The target was formate dehydrogenase from Gammaproteobacteria.

Target sequence: MSSELDHLIKMINQIASNIAIGENDTVASEKVADHIRRFWAKSMKQQIISYVEQGGDQLQPAAIAAVRLLN

Starting antibody Fv, numbered sequentially along each chain: VH: QVQLVQSGAEVKKPGASVKVSCKAFGYTFTNYYMHWVRQAPGQGLEWVGWINPGYGLTKYAQKFQGRVTMTRDTSISTAYMELSRLRSDDTAVYYCARLSRKRNVLAFEVWGQGTMVTVSS VL: DIQMTQSPSSVSASVGDRVTIACRASQDINNNLNWYQQRPGKAPQLLIYAASSLQSGVPSRFSGSGSGTDFTLTINSLQPEDFATYYCQQTFKAPSTFGGGTKLEIK

Here is the predicted structure of the unmutated complex.
């Protein structure tokens, strides 16, 4: 779980970096959230949501905002 | 070098409010959330909530919802926790704490020295 | 919420002894378990994160093990400065929760 979560953090930050180039934070977060809704398993989404809710702070701003849209 | 320094002890009456400060040294204040954890005398640890100092976003434990407000002043790298409508069972040491800098580690690596808040008539 | 149960609530031991402290989660938390030491009158200090990873500066006589629901903290060759209360914490699901603590008294 800890190593899986580390992988998920790396993935969402990479997704945010790739999508967010040249975008405002709102557009970037919406695109990242859409990607996660489409392609992430339920258990992956639950892990990243819990991380953000517990105050995990190693996510880019667009990634944090995206995760909050998943609730 | 990394350090959290809290405000001094407070004595309050029931129904009052208390505001505890936590000043950060030795790291970029806005890169880490600030958490608050309390400990009643002779008791265990209880998470109160966190604040994202960059955006001012907060999350509070349900027990404290409606009575706690967390704020910050980024110009002086200081976080605040205010608890209102105090009652005797709010008597505790209140700690600020920061998570580990390691990715995916949700462990409190840095702690303030604690602030004793005593609520008595 | 995930409940964390520590046992024993207190233990007395002699310098040089090996002491184990248990922590049980009410559901599977994988390895999302931290251990803290709190000396009297001081803030807690992180000992172990991710169940078994030793925090920098912590003596090697401390070790953690377990995954799932059952975890242990082991102190080998107990020293006088190890007199403290020990807390486990789960970080698998919000809200993060702590065990009730184990007070270690040195004979």
């Amino acid at each position: 779980m800890s190593s899986e979560l580390d992988h998920l953090i790396k993935m969402i930050n990479q997704i945010a970096s790739n999508i967010a180039i040249g975008e405002n934070d709102t557009v970037a977060s919406e695109k990242v959230a859409d990607h996660i809704r489409r392609f992430w398993a339920k258990s992956m989404k639950q892990q990243i949501i819990s991380y953000v809710e517990q105050g995990g702070d190693q996510l880019q701003p667009a990634a944090i905002a995206a995760v909050r849209l998943l609730n | 070098q990394v350090q959290l320094v809290q405000s001094g002890a407070e004595v309050k009456k029931p129904g009052a409010s208390v505001k505890v400060s936590c000043k950060a040294f030795g790291y970029t204040f806005t890169n880490y959330y600030m958490h608050w954890v309390r400990q009643a005398p002779g008791q265990g640890l209880e998470w109160v909530g966190w604040i994202n100092p960059g955006y001012g976003l907060t999350k509070y434990a349900q027990k404290f919802q409606g009575r706690v407000t967390m704020t910050r002043d980024t110009s002086i790298s200081t976080a605040y926790m205010e608890l209102s409508r105090l009652r005797s069972d709010d008597t505790a040491v209140y700690y600020c704490a920061r998570l580990s800098r390691k990715r995916n580690v949700l462990a409190f690596e840095v702690w303030g020295q604690g602030t004793m808040v005593t609520v008595s008539s | 919420d995930i409940q964390m149960t520590q046992s024993p609530s207190s233990v007395s031991a002699s310098v040089g002894d090996r002491v184990t402290i248990a922590c049980r989660a009410s559901q599977d938390i994988n390895n999302n378990l931290n251990w803290y030491q709190q000396r009297p009158g001081k803030a807690p200090q992180l000992l172990i994160y991710a169940a078994s990873s030793l925090q920098s500066g912590v003596p090697s006589r401390f070790s953690g093990s377990g995954s799932g629901t059952d975890f242990t903290l082991t102190i080998n060759s107990l020293q006088p400065e190890d007199f403290a209360t020990y807390y486990c914490q789960q970080t698998f699901k919000a809200p993060s929760t702590f065990g009730g603590g184990t007070k270690l008294e040195i004979k």

All structures were computed rather than measured, and every binding effect below is a prediction drawn from them.

Trial 1 combined heavy Y55F with light A94V. In the starting design, heavy Y55 lay against target P61, while light A94 contacted target E53 and made a backbone hydrogen bond to S50. When both replacements were introduced, predicted binding declined. The variant could not be placed reliably on the target, and the effects of removing a hydroxyl and enlarging the alanine could not be separated.

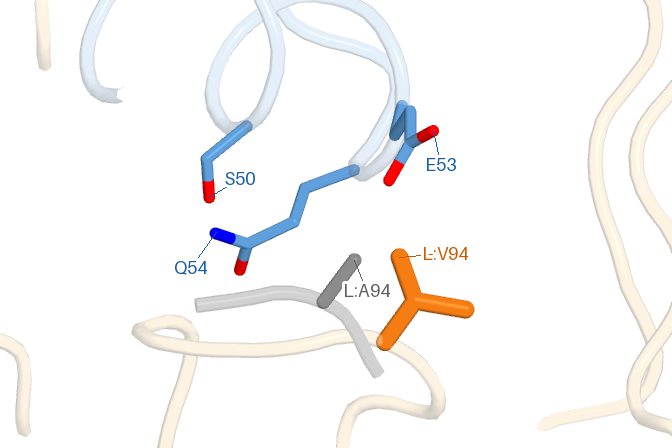
Light A94V is shown beside target S50, E53 and Q54, with the old side chain gray, the new one orange and target residues blue. Dashes in these pictures mark polar contacts in a single prediction; the text goes by what most predictions agree on, which may be fewer bonds.

Trial 2 tested heavy W50S in CDR-H2, where the tryptophan hydrogen-bonded to the backbone of target E53 and rested on G55. With this replacement, the antibody was expected to bind less well. No dependable pose emerged, but serine was probably too short to supply either the indole's flat surface or its hydrogen bond.

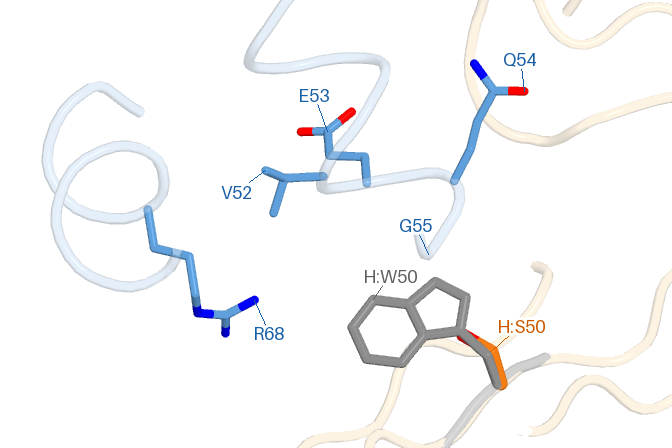
Heavy W50S is overlaid on the earlier pose near target V52, E53, Q54, G55 and R68.

Trial 3 made light A94N, at the CDR-L3 alanine adjoining target S50 and E53. The binding outlook was likely negative. The modeled pose was uncertain, so crowding by the larger, polar amide remained only a possible explanation.

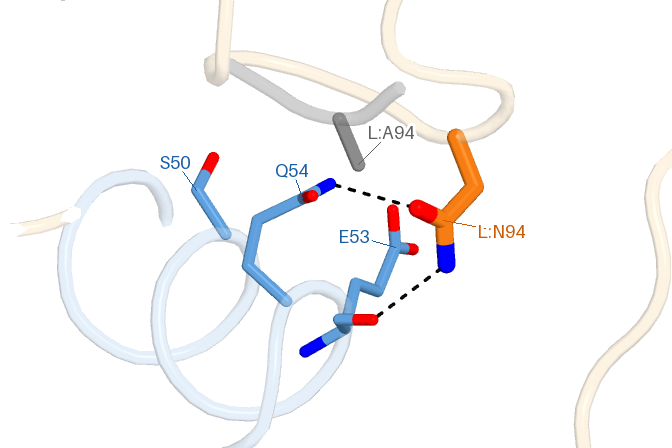
Light A94N is shown with target S50, E53 and Q54.

Trial 4 introduced heavy Y33L in CDR-H1. The tyrosine lay over target G55 and D57, and its backbone hydrogen-bonded to D57. The computed binding call was a loss. No reliable contacts could be assigned, although a branched side chain may have fitted this target loop less well than a flat ring.

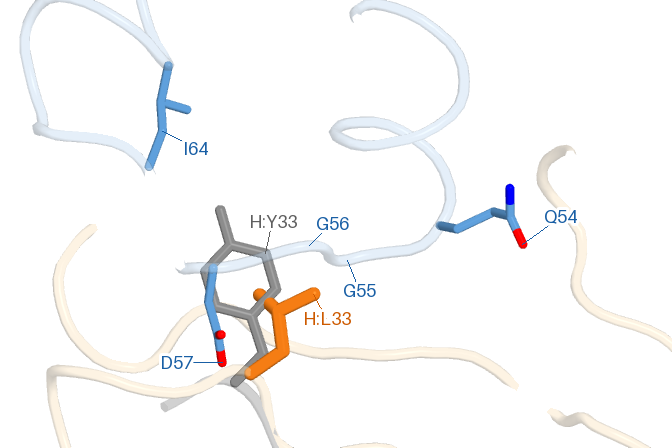
Heavy Y33L is overlaid on the earlier pose near target Q54 to D57 and I64.

Trial 5 tested heavy Y32R, replacing a tyrosine that only grazed target D57 and Q58. When arginine was introduced, predicted binding improved greatly. It packed against target D57 and formed a salt bridge with it, suggesting that a marginal contact had become a useful charge pair. This variant became the current lead.

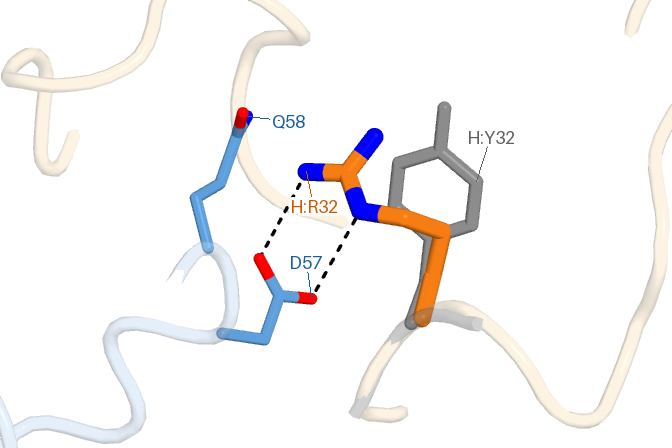
Heavy Y32R is shown with target D57 and Q58.

Trial 6 made heavy R101K in CDR-H3, where the arginine's backbone hydrogen-bonded to target Q58. The variant was expected to bind about as well as the current lead and was not adopted. Lysine kept the positive charge but only brushed target Q58, implying that the hydrogen bond contributed little.

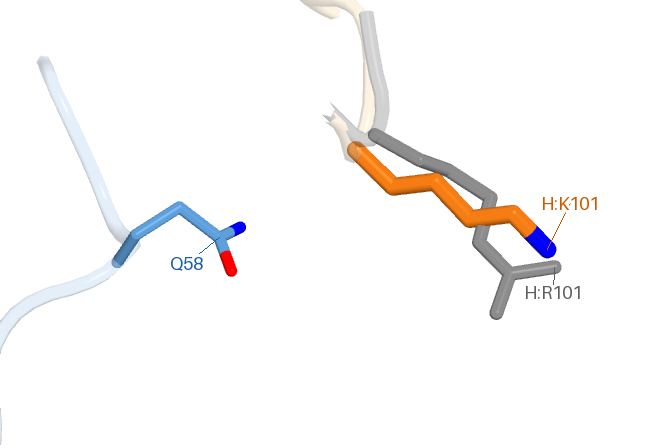
Heavy R101K is shown with target Q58.

Trial 7 introduced heavy Y33T, removing the ring that covered target G55 and D57. The binding outlook was likely negative. Threonine kept the G55 contact and the backbone bond, and exchanged packing on D57 for another hydrogen bond to it. The pose shifted: heavy H35 engaged target Q54, while heavy N104 lost its bond to the backbone of target S2. The rearrangement may have cost more than the new polar contacts returned.

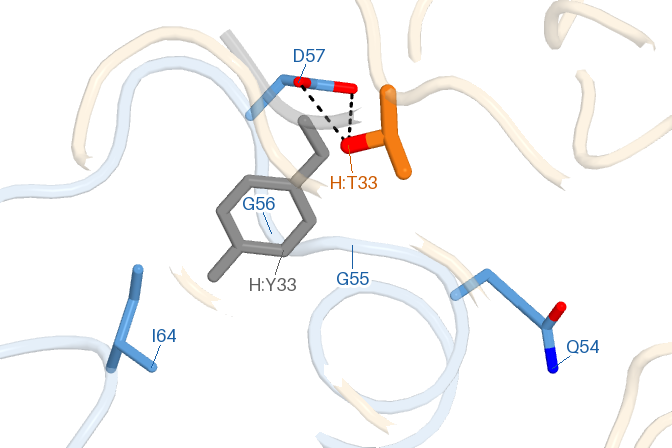
Heavy Y33T is shown with target Q54 to D57 and I64.

Trial 8 tested heavy L99T, at a CDR-H3 leucine in faint contact with target G55 and G56. The computed binding call was a large loss, and no trustworthy pose was obtained. Such sparse contacts did not explain the size of the effect; the leucine may have supported the shape of the antibody loop.

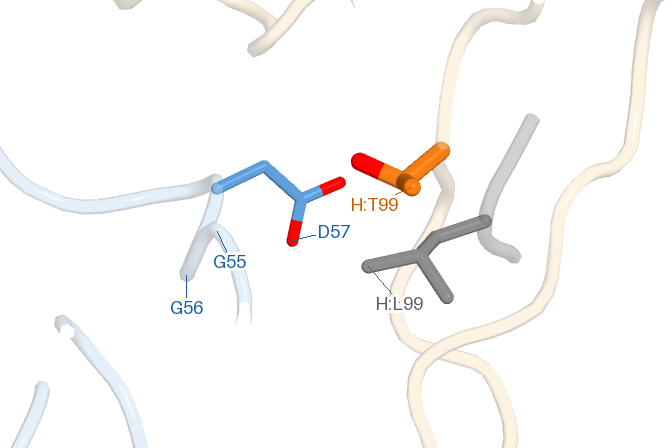
Heavy L99T is shown with target G55, G56 and D57.

Trial 9 made heavy Y33A, reducing the side chain over target G55 and D57 to a methyl group. When it was introduced into the current lead, predicted binding held steady, and the lead was kept. Alanine retained the G55 contact and the backbone bond to D57, while heavy H35 and W50 gained contacts around target E53 and Q54. These may have offset the missing ring, although similar gains had not rescued threonine. Alanine's lack of branching could account for the difference.

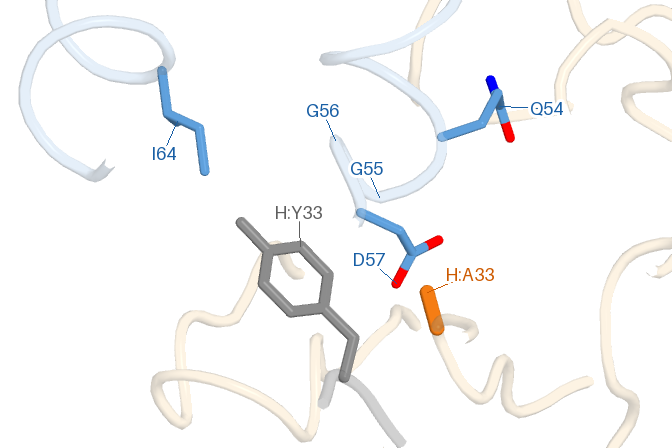
Heavy Y33A is shown with target Q54 to D57 and I64.

Trial 10 combined heavy Y33F/R101K, changing the tyrosine on target G55 and D57 and the arginine bonded to target Q58. With both replacements, the antibody was expected to bind better. Phenylalanine preserved the tyrosine's contacts and also reached target I64, whereas lysine only skimmed Q58. Because heavy R101K alone had been neutral, the more hydrophobic ring was the likelier source of the gain, though a joint effect remained possible. Both replacements entered the current lead.

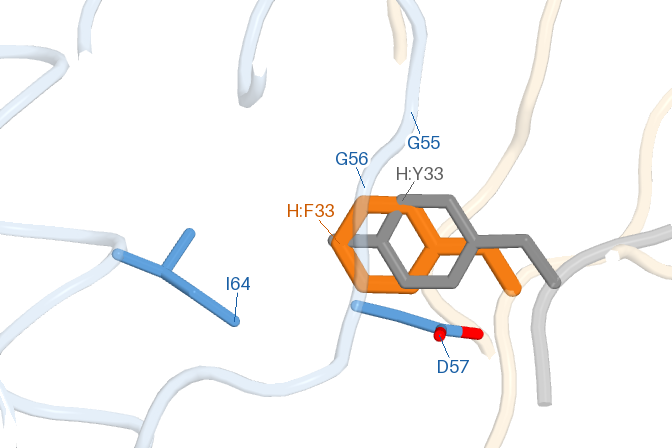
Heavy Y33F is shown with target G55, G56, D57 and I64.

Trial 11 tested heavy W50L/L57D. The tryptophan engaged target E53 and G55, and the leucine lightly touched target R68. The binding outlook was likely strongly negative. In a shifted pose, heavy L50 contacted target Q54, heavy D57 found no stable partner, and heavy R32 and F33 both lost packing against target D57. Leucine could not replace the indole hydrogen bond, a plausible cause given the heavy W50S result, but the aspartate may also have contributed.

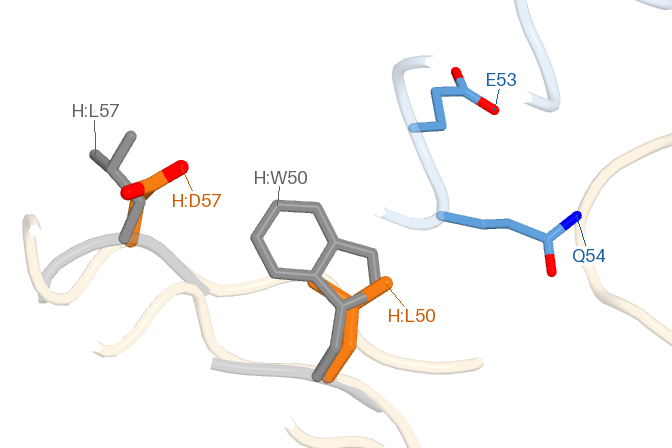
Heavy W50L/L57D is shown near target E53 and Q54, with the earlier antibody overlaid on the new pose.

Trial 12 introduced heavy L99N, where the leucine sat just within reach of target Q54, G55 and G56. The computed binding call was a large loss. Asparagine hydrogen-bonded to the backbone of target G55, and light F92 and K93 gained backbone bonds to target Q54, although light A94 lost its bond to target S50. These contacts did not readily explain the decline. Together with heavy L99T, the result suggested a need for hydrophobic bulk here.

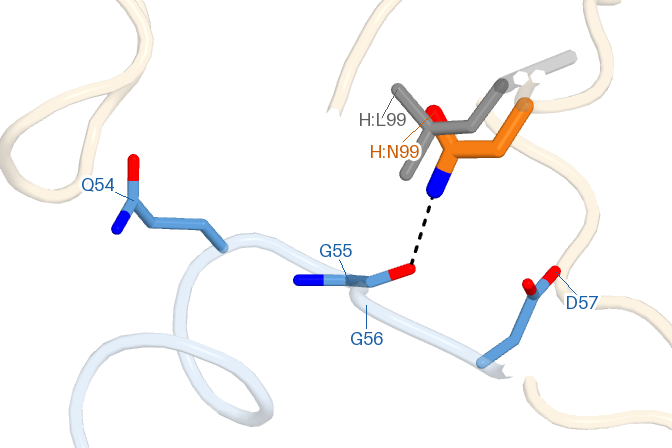
Heavy L99N is shown with target Q54, G55, G56 and D57.

Trial 13 made light S96G, at a CDR-L3 serine in marginal contact with target Q54. When glycine was introduced, predicted binding stayed about level, and the replacement was not retained. The faint contact persisted, and light N31 gained contacts with target M1. The serine hydroxyl appeared to matter little.

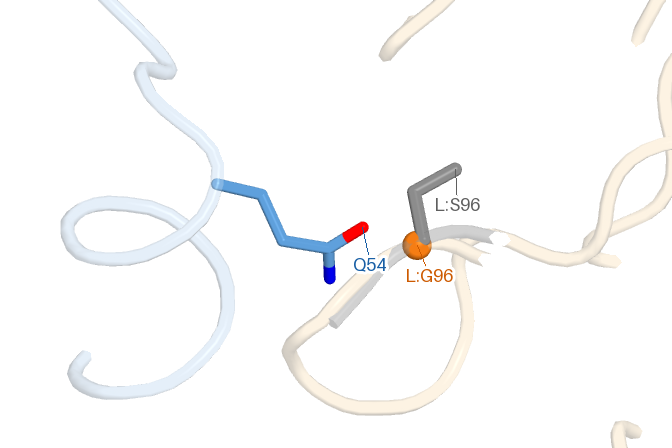
Light S96G is shown with target Q54.

Trial 14 combined heavy F33Q/T58Y. The phenylalanine contacted target G55, D57 and I64, and the threonine's backbone hydrogen-bonded to target R68. With this pair, the antibody was expected to bind far less well, and its placement was unreliable. A polar amide near target I64 or added bulk in CDR-H2 could have been responsible, but neither was tested alone.

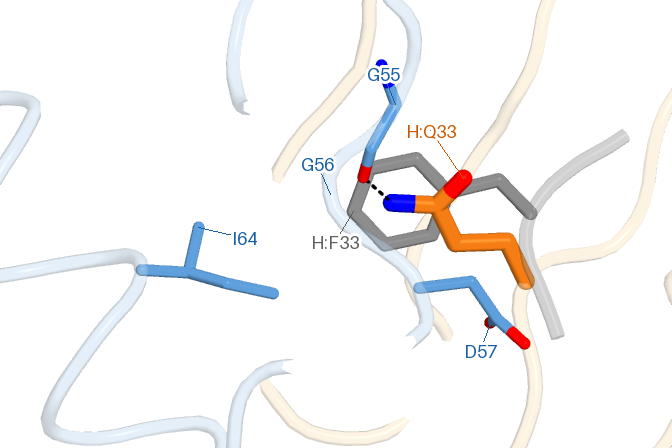
Heavy F33Q is shown with target G55, G56, D57 and I64.

Trial 15 tested heavy R103Q. This CDR-H3 arginine formed a salt bridge with target D6, contacted I9, K10 and Q58, and made a backbone bond to Y51, although its charge lay close to that of K10. The binding outlook was likely negative. Glutamine kept the contact with target I9 and hydrogen-bonded to the D6 backbone. Losing the salt bridge and wider packing apparently outweighed any relief from charge repulsion.

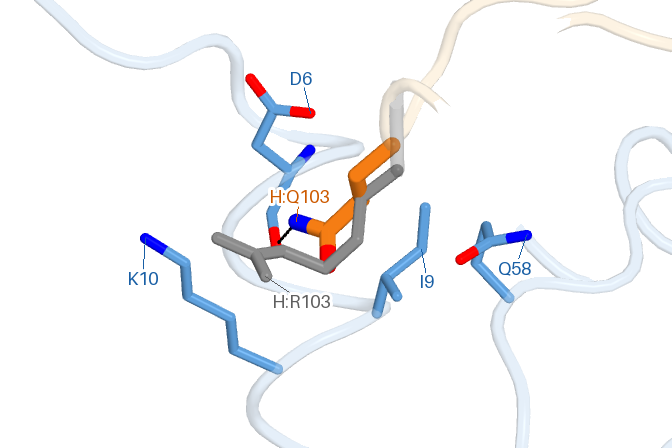
Heavy R103Q is shown with target D6, I9, K10 and Q58.

Trial 16 introduced heavy N104G, removing a CDR-H3 side chain that hydrogen-bonded to the backbone of target S2 and rested against D6. The computed binding call was a gain. Glycine only grazed target L5, I9 and Y51. Elsewhere, heavy R32 reached target Q58, heavy H35 bonded to the backbone of target G55, and heavy K59 contacted target E53, while light A94 lost its bond to target S50. A smaller, more flexible residue may have let neighboring loops settle against the target. The replacement joined the current lead.

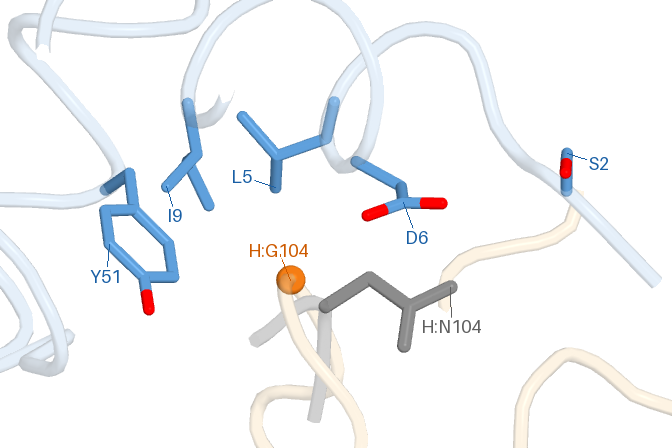
Heavy N104G is shown with target S2, L5, D6, I9 and Y51.

Trial 17 tested light T91Y/A94Y. The threonine's backbone hydrogen-bonded to target Q54, and the alanine touched target E53. When both tyrosines were introduced, predicted binding declined. Light Y91 kept the backbone bond, and light Y94 contacted target E53 and Q54 and made a backbone bond to S50. Heavy K59 gained a salt bridge with target E53, while heavy R32 lost contact with target Q58. The contacts offered no clear explanation, though two large rings may have strained CDR-L3.

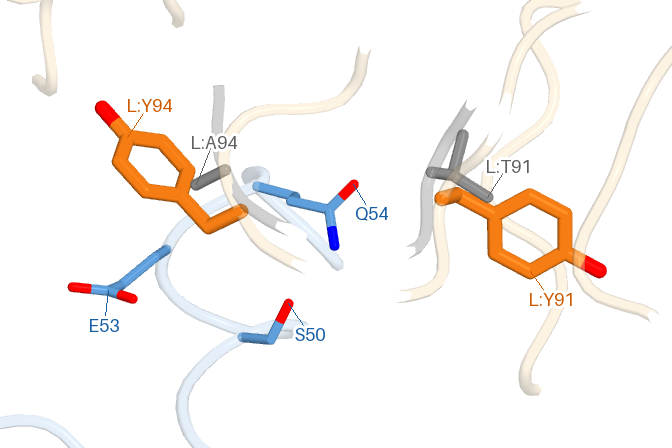
Light T91Y/A94Y is shown with target S50, E53 and Q54.

The best design in the series came from trial 16 and carried heavy Y32R/Y33F/R101K/N104G with an unchanged light chain. It was predicted to bind far better than the starting design, and its interface was modeled with moderate confidence.

Final sequence: VH: QVQLVQSGAEVKKPGASVKVSCKAFGYTFTNRFMHWVRQAPGQGLEWVGWINPGYGLTKYAQKFQGRVTMTRDTSISTAYMELSRLRSDDTAVYYCARLSKKRGVLAFEVWGQGTMVTVSS VL: DIQMTQSPSSVSASVGDRVTIACRASQDINNNLNWYQQRPGKAPQLLIYAASSLQSGVPSRFSGSGSGTDFTLTINSLQPEDFATYYCQQTFKAPSTFGGGTKLEIK

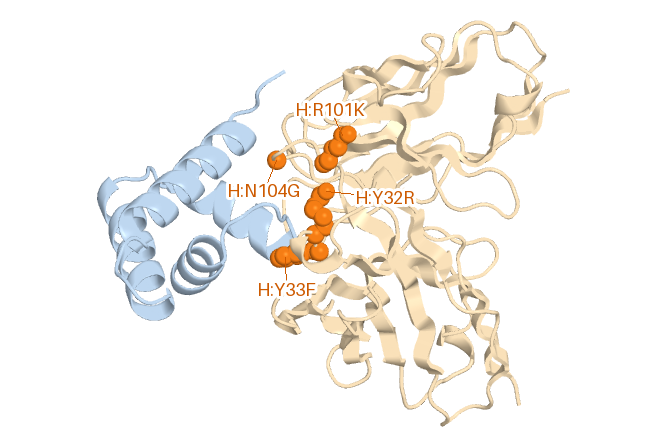
The final complex is shown with the target pale blue, the antibody pale orange and the side chains that differ from the start as orange spheres.

Overall, the predictions favored a binder that enclosed the target loop from G55 to Q58 and paired positive charges with two target aspartates: heavy R32 with D57, and heavy R103 with the helical D6. They favored tryptophan at heavy 50, which covered target G55 and bonded to the E53 backbone. At heavy 33, phenylalanine reaching target I64 appeared to suit best, with alanine tolerated in place of tyrosine. CDR-H3 did best with a hydrophobic leucine at heavy 99 and glycine at heavy 104, and accepted either arginine or lysine at heavy 101. Heavy L106 against target Y51 and Q54, and backbone bonds from light T91 and F92 to target Q54 and S50, supported the modeled interface.

The predictions disfavored polar residues at heavy 99, smaller residues at heavy 50, leucine or threonine at heavy 33, and glutamine in place of the charge at heavy 103. Every variant that enlarged light A94 also ranked lower, although only asparagine was tested alone. Extra hydrogen bonds were no assurance of better predicted binding, particularly when they came at the expense of hydrophobic side chains.